The binder covered a largely hydrophobic surface of its target, an SDR family oxidoreductase from Streptomyces. The site comprised an exposed strand edge and the helices beside it, with a few charged residues along the rim. All structures and outcomes here were computed, and none was measured in an assay.

Target sequence: MSGRRSGVDQLTLHLAPRRITVSSVLPGATDNGSAAFQMPEVREPMSQLSAFKRLAEPEEVADVVVFLTTDRARWITGASLDATGGSLLG

Starting minibinder, 66 residues: QLHDAFARPVVERLRREAGADVVVYVDADGRVVVLRSDDPREVLETFDRLPAPGRPPRPLARVRPQ

Modelled complex:
Amino acid sequence: MSGRRSGVDQLTLHLAPRRITVSSVLPGATDNGSAAFQMPEVREPMSQLSAFKRLAEPEEVADVVVFLTTDRARWITGASLDATGGSLLG
Amino acid sequence: QLHDAFARPVVERLRREAGADVVVYVDADGRVVVLRSDDPREVLETFDRLPAPGRPPRPLARVRPQ
Repeated sequence: MSGRRSGVDQLTLHLAPRRITVSSVLPGATDNGSAAFQMPEVREPMSQLSAFKRLAEPEEVADVVVFLTTDRARWITGASLDATGGSLLG
Repeated sequence: QLHDAFARPVVERLRREAGADVVVYVDADGRVVVLRSDDPREVLETFDRLPAPGRPPRPLARVRPQ
């Protein structure tokens, strides 16, 4: 089932009887504070990947991950969330 | 590729806010995978027992309840 089930799908099915949720988040280009992102020739093309034409801040992706660990996300499992700021539209 | 950019903020917030076992890791496709349970022992033990192709190579965070 290569195209049928991802690793997340397989984990979800195996772990649900143990009441463990499994979700995934695809981050986009994120400003990690590295010297590379201080260079315009690196930063500018990476910023253009998102629909917002900027890098995400680390906290913006972290907010999604933390939410998925909370009780408010208890019905979310098997999900693959695109947190790329729209970088994969195309 | 860029998933490491948020590892420290995630770990710090999970330390403050997690009331349950949580494992966060990056899979082969670069996705951040979150495992969460209400049972304090199930996630950590289950993660450690995953078979090799299903076990992630690089966990970002593992949080145990007190």

The binder's second strand paired with the target backbone at Thr21, Ser23 and Val25. Its first helix lay along target residues Pro58 to Thr69, and its second covered target Leu15 and Ile20. Each design was made from, and compared with, the best so far, called the reference.

## Design 1: L14R, D29E

Binder Leu14, in the first helix, rested on target Thr69, while loop residue Asp29 grazed target Leu26. With L14R and D29E, the binder was predicted to bind less readily, and both were dropped. Neither new residue kept a steady contact. Placing a charge at a hydrophobic position was the likelier cause, though the mutations were not separated.

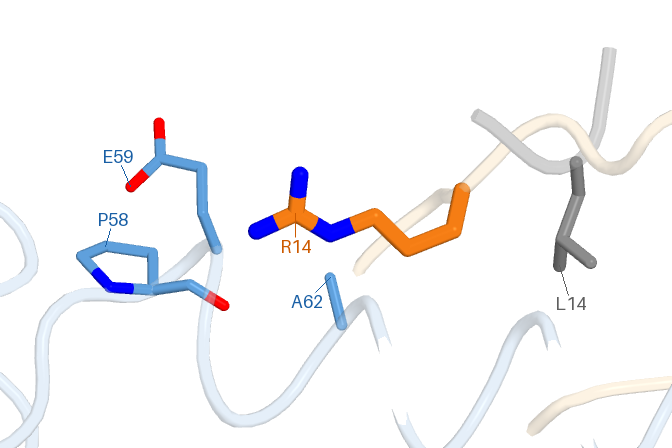
L14R near target Pro58, Glu59 and Ala62, with the old binder laid onto the new pose, the old side chain gray, the new one orange and target residues blue. The close-ups each come from a single predicted structure, whose polar contacts are dashed; the text counts only contacts that most of the models share.

## Design 2: L2I, R36K

Binder Leu2, in the opening loop, touched target Gly28, Ala29 and Phe37. Arg36, on the pairing strand, hydrogen-bonded to the target backbone at Thr21, Thr69 and Thr70 and formed a salt bridge with Asp71. Judged against the reference, the variant's modelled hold was neither firmer nor looser, so it was not kept. Ile2 had no steady contact, and Lys36 lost the salt bridge but still bonded to Thr21 and Thr70. Lysine, also long and positive, seemed an adequate substitute.

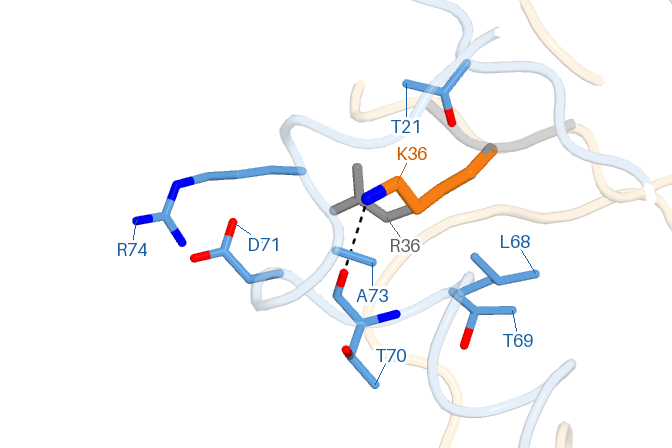
R36K beside target Thr21, Thr69, Thr70 and Asp71.

## Design 3: R36S, S37Y

On the pairing strand, binder Arg36 reached target Thr69 through Asp71, and Ser37 touched target Ile20. The R36S, S37Y variant showed a predicted loss of affinity and was discarded. Tyr37 still met Ile20, but Ser36 retained only the backbone bond to target Thr21. Serine was probably too short to replace arginine, although the tyrosine may have contributed.

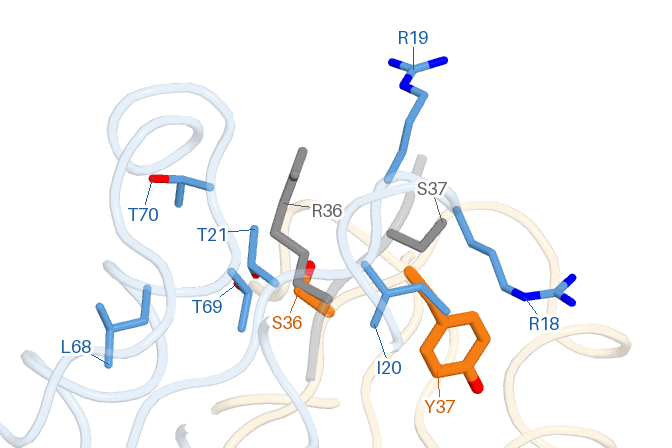
R36S and S37Y with target Ile20, Thr21, Thr69 and Thr70.

## Design 4: R13S

Binder Arg13, in the first helix, formed salt bridges with target Glu59 and Asp63 and leaned on Val66. The R13S variant was expected to bind about as tightly as the reference, which stayed in place. Ser13 made no steady contact. The bridges apparently added little, perhaps because water competes well for exposed charges.

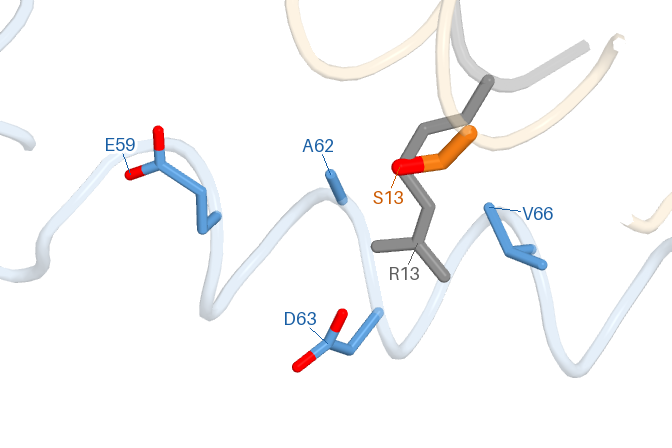
R13S opposite target Glu59, Asp63 and Val66.

## Design 5: F6V, L50Y

Binder Phe6, in the first helix, sat against target Pro27 and Val61, and loop residue Leu50 met target Leu11. Carrying F6V and L50Y, the binder was predicted to bind much as before, and neither was retained. Val6 touched only Val61, whereas Tyr50 reached target His14 as well as Leu11. A loss at one site may have offset a gain at the other, or both may have been neutral.

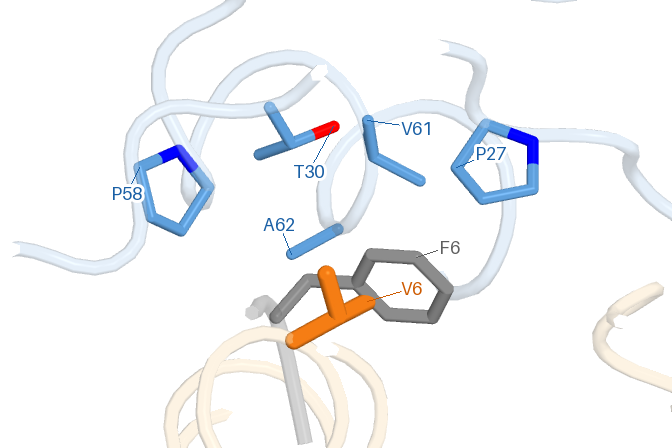
F6V near target Pro27 and Val61.

## Design 6: L2R, E17Y

Binder Leu2 lay against target Gly28, Ala29 and Phe37, and Glu17, in the first helix, against target Val66. The variant's computed hold roughly matched that of the reference, which stood. Arg2 shifted to target Asn32, and Tyr17 stayed on Val66. Together with design 2, this suggested that leucine's contacts at position 2 were dispensable.

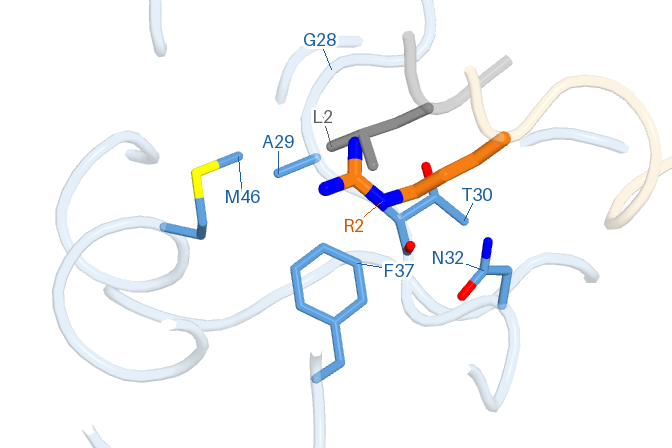
L2R with target Gly28, Ala29, Asn32 and Phe37.

## Design 7: V32F, D39E

Binder Val32, on the pairing strand, contributed only a backbone bond to target Val25, and loop residue Asp39 had no steady contact. V32F with D39E gave a predicted gain in affinity and became the reference. Phe32 kept the bond and set its ring against target Pro27, Val61 and Val65, while Glu39 found no partner. Filling that hydrophobic patch was the plausible explanation, though V32F was not tested alone.

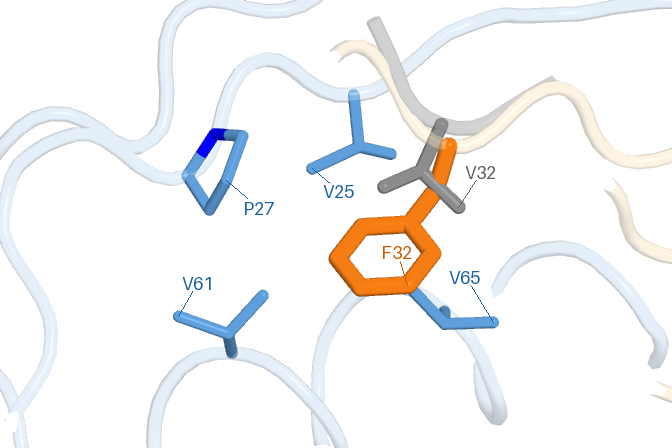
V32F among target Val25, Pro27, Val61 and Val65.

## Design 8: A5V, P9V

In the binder's first helix, Ala5 brushed target Asn32 and Pro9 rested on target Pro58. The A5V, P9V variant was expected to bind more tightly than the reference, and replaced it. Val5 still only skimmed Asn32, while Val9 covered target Glu59 as well as Pro58. Added contact, or relief from a proline within a helix, may have helped, but neither mutation could be credited alone.

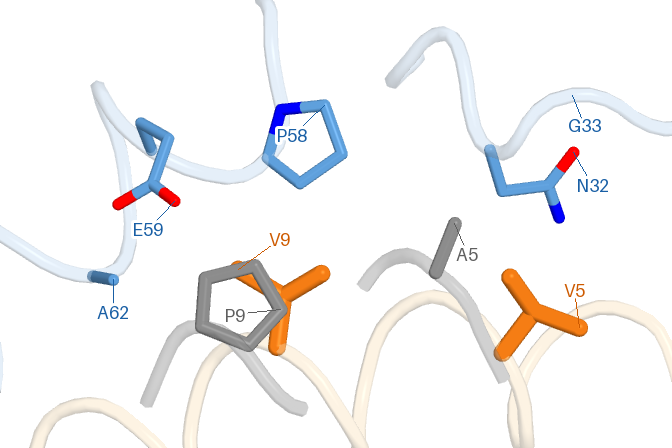
P9V and A5V near target Asn32, Pro58 and Glu59.

## Design 9: V43I

Binder Val43, in the second helix, touched target Ile20. With V43I, the binder was predicted to bind less readily, so valine stayed. Ile43 met the same residue, and the contacts did not explain the loss.

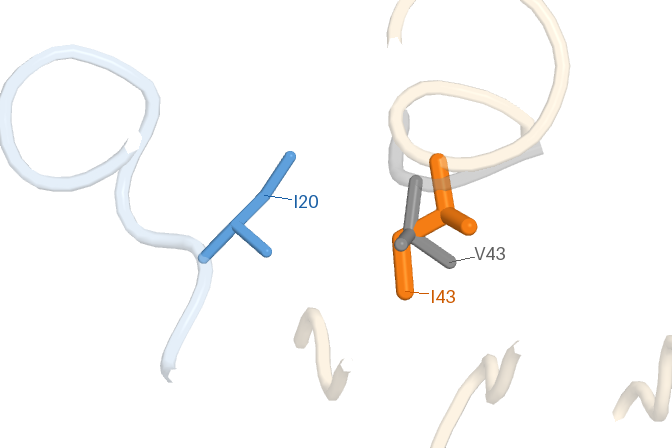
V43I beside target Ile20.

## Design 10: V10S, R36F

Binder Val10, in the first helix, sat on target Ala62. Binder Arg36 now engaged target Thr21 and Thr69, without its earlier salt bridge. Against the reference, the variant's modelled hold was far looser, and it was set aside. Ser10 scarcely reached Ala62, and Phe36 kept the strand pairing but lost the hydrogen bond to Thr69. Binder Phe6 also slipped off target Pro27, Thr30 and Pro58. A polar residue in the helix's hydrophobic face probably compounded the loss of arginine.

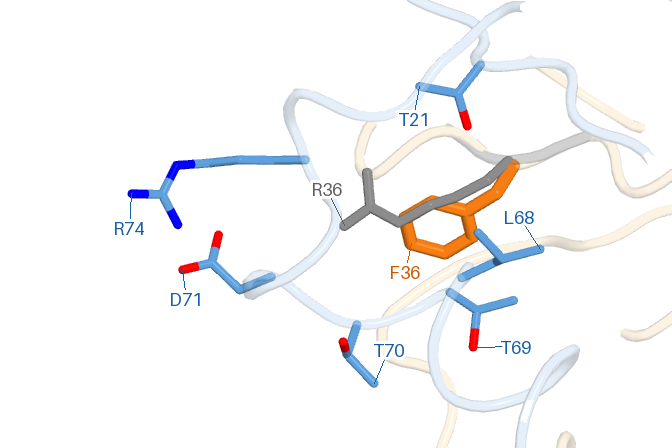
R36F near target Thr21, Thr69 and Asp71.

## Design 11: L14I, S37L

Binder Leu14 now lay across target Val65 and Val66, and Ser37 lightly touched target Arg19 and Ile20. L14I with S37L brought a large predicted loss of affinity, and both were dropped. Ile14 kept only Val65, Leu37 pressed against Arg19 and Ile20, and binder Gly19 lost its hydrogen bond to target Thr69. Isoleucine's branching close to the backbone may have fitted poorly, or the bulkier Leu37 may have displaced its neighbours.

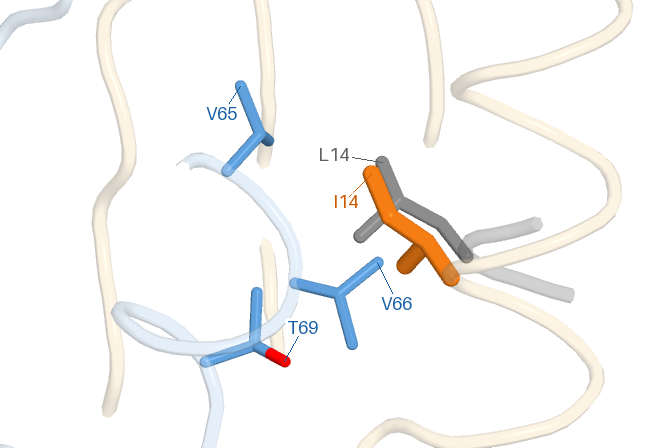
L14I with target Val65, Val66 and Thr69.

## Design 12: R36Y

Binder Arg36 paired with target Thr21 and both touched Thr69 and bonded to its backbone. The R36Y variant was expected to bind more weakly than the reference, and arginine was retained. Tyr36 preserved the pairing and still touched Thr69, but the hydrogen bonds to that residue from binder positions 36 and 19 disappeared. A flexible, positive side chain probably suited the backbone carbonyls and nearby target Asp71 better than a ring did.

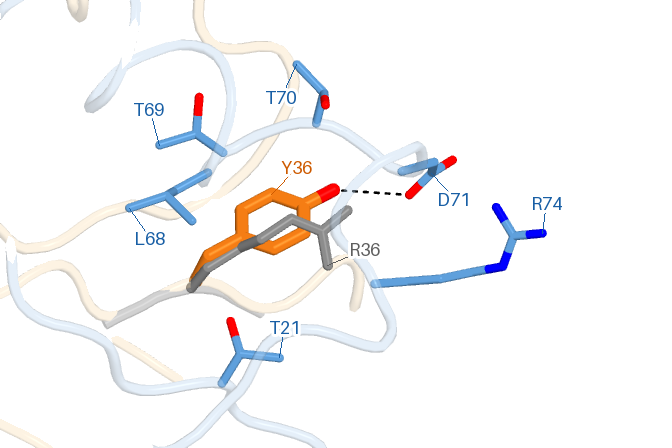
R36Y beside target Thr21, Thr69, Thr70 and Asp71.

## Design 13: F32K, R36F

Binder Phe32 occupied the patch formed by target Pro27, Val61 and Val65, while Arg36 engaged target Thr21 and Thr69. With F32K and R36F, the binder was predicted to bind far less readily, and the reference stood. The binder could not be placed reliably, so no new contacts could be read. Burying lysine among hydrophobic residues would be costly, presumably adding to the cost of an aromatic at position 36.

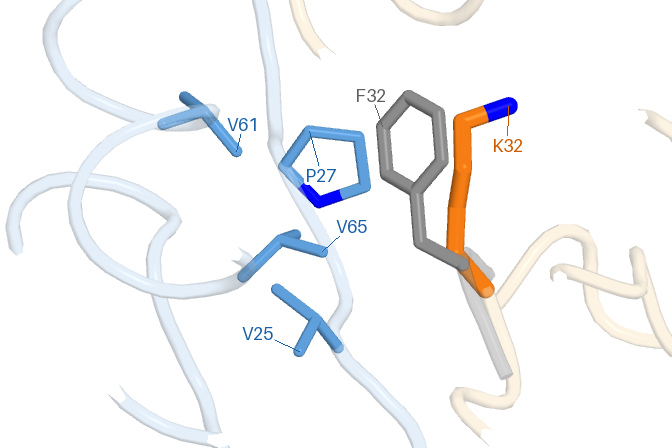
F32K with target Val25, Pro27, Val61 and Val65.

## Design 14: R13A

Binder Arg13 still bridged to target Glu59 and Asp63, and also touched Ala62. The R13A variant's computed hold was neither firmer nor looser than that of the reference, so it was not adopted. Ala13 only brushed target Ala62 and Val66. As with serine, the salt bridges appeared expendable.

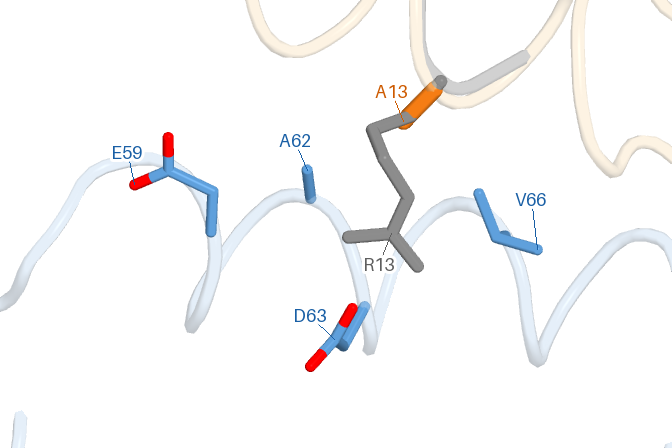
R13A opposite target Glu59, Ala62, Asp63 and Val66.

## Design 15: F6Y, L35T

Binder Phe6 nestled among target Pro27, Thr30, Asn32, Pro58 and Val61. Leu35, on the pairing strand, covered target Leu15, Ile20 and Val22. The F6Y, L35T variant showed a large predicted loss of affinity and was discarded. Tyr6 lost Asn32 and Val61, and Thr35 kept only Val22. Both mutations brought hydroxyl groups into mostly hydrophobic surroundings, and either could have been responsible.

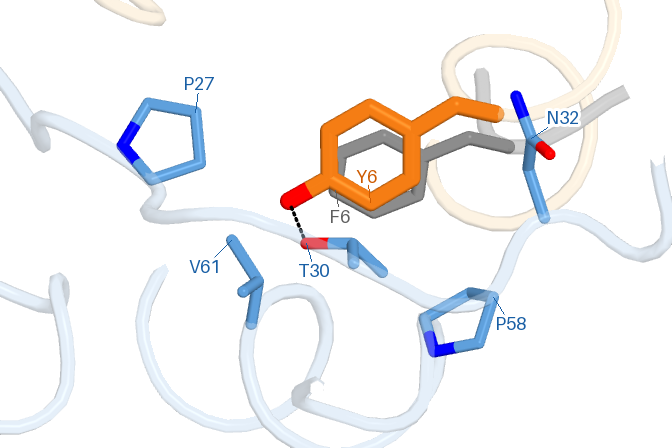
F6Y among target Pro27, Thr30, Asn32, Pro58 and Val61.

## Design 16: D4G

Binder Asp4, at the start of the first helix, had no steady target contact. The D4G variant was expected to bind more tightly than the reference, and took its place. Gly4 made no steady contact either, but binder His3 now reached target Asn32 and Ser34, and binder Ala20 gained a backbone bond with target Thr69. The effect seemed indirect, with glycine perhaps letting the chain's end settle against the target.

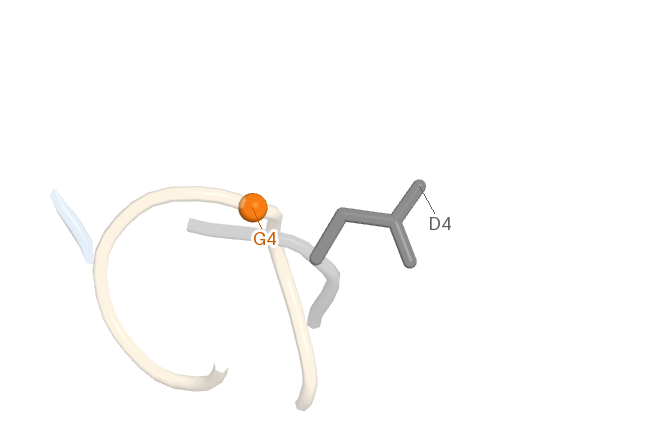
D4G, with no target residue close enough to be drawn.

## The final design

The best design carried D4G, A5V, P9V, V32F and D39E. It was predicted to bind far better than the start, with a confidently modelled interface.

Final sequence: QLHGVFARVVVERLRREAGADVVVYVDADGRFVVLRSDEPREVLETFDRLPAPGRPPRPLARVRPQ

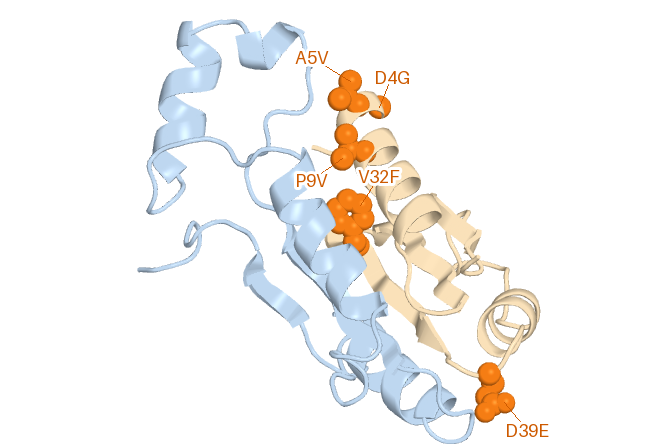
The whole final complex, with the target pale blue, the binder pale orange and side chains that differ from the start as orange spheres.

The predictions favored a binder strand paired through positions 32, 34 and 36 with target Val25, Ser23 and Thr21, flanked by hydrophobic side chains. On that strand they favored phenylalanine at 32, facing target Pro27, Val61 and Val65, leucine at 35, and a long positive residue at 36. In the binder's first helix they favored glycine at 4 and nonpolar residues at 5, 6, 9, 10 and 14, while position 13 did not need its salt bridges. Several of these preferences rested on paired mutations and remained inferences.

The single mutations argued against tyrosine at binder position 36 and isoleucine at 43. Less directly, the pairs argued against charges at 14 or 32, hydroxyl groups at 6, 10 or 35, serine or phenylalanine at 36, isoleucine at 14 and bulky residues at 37.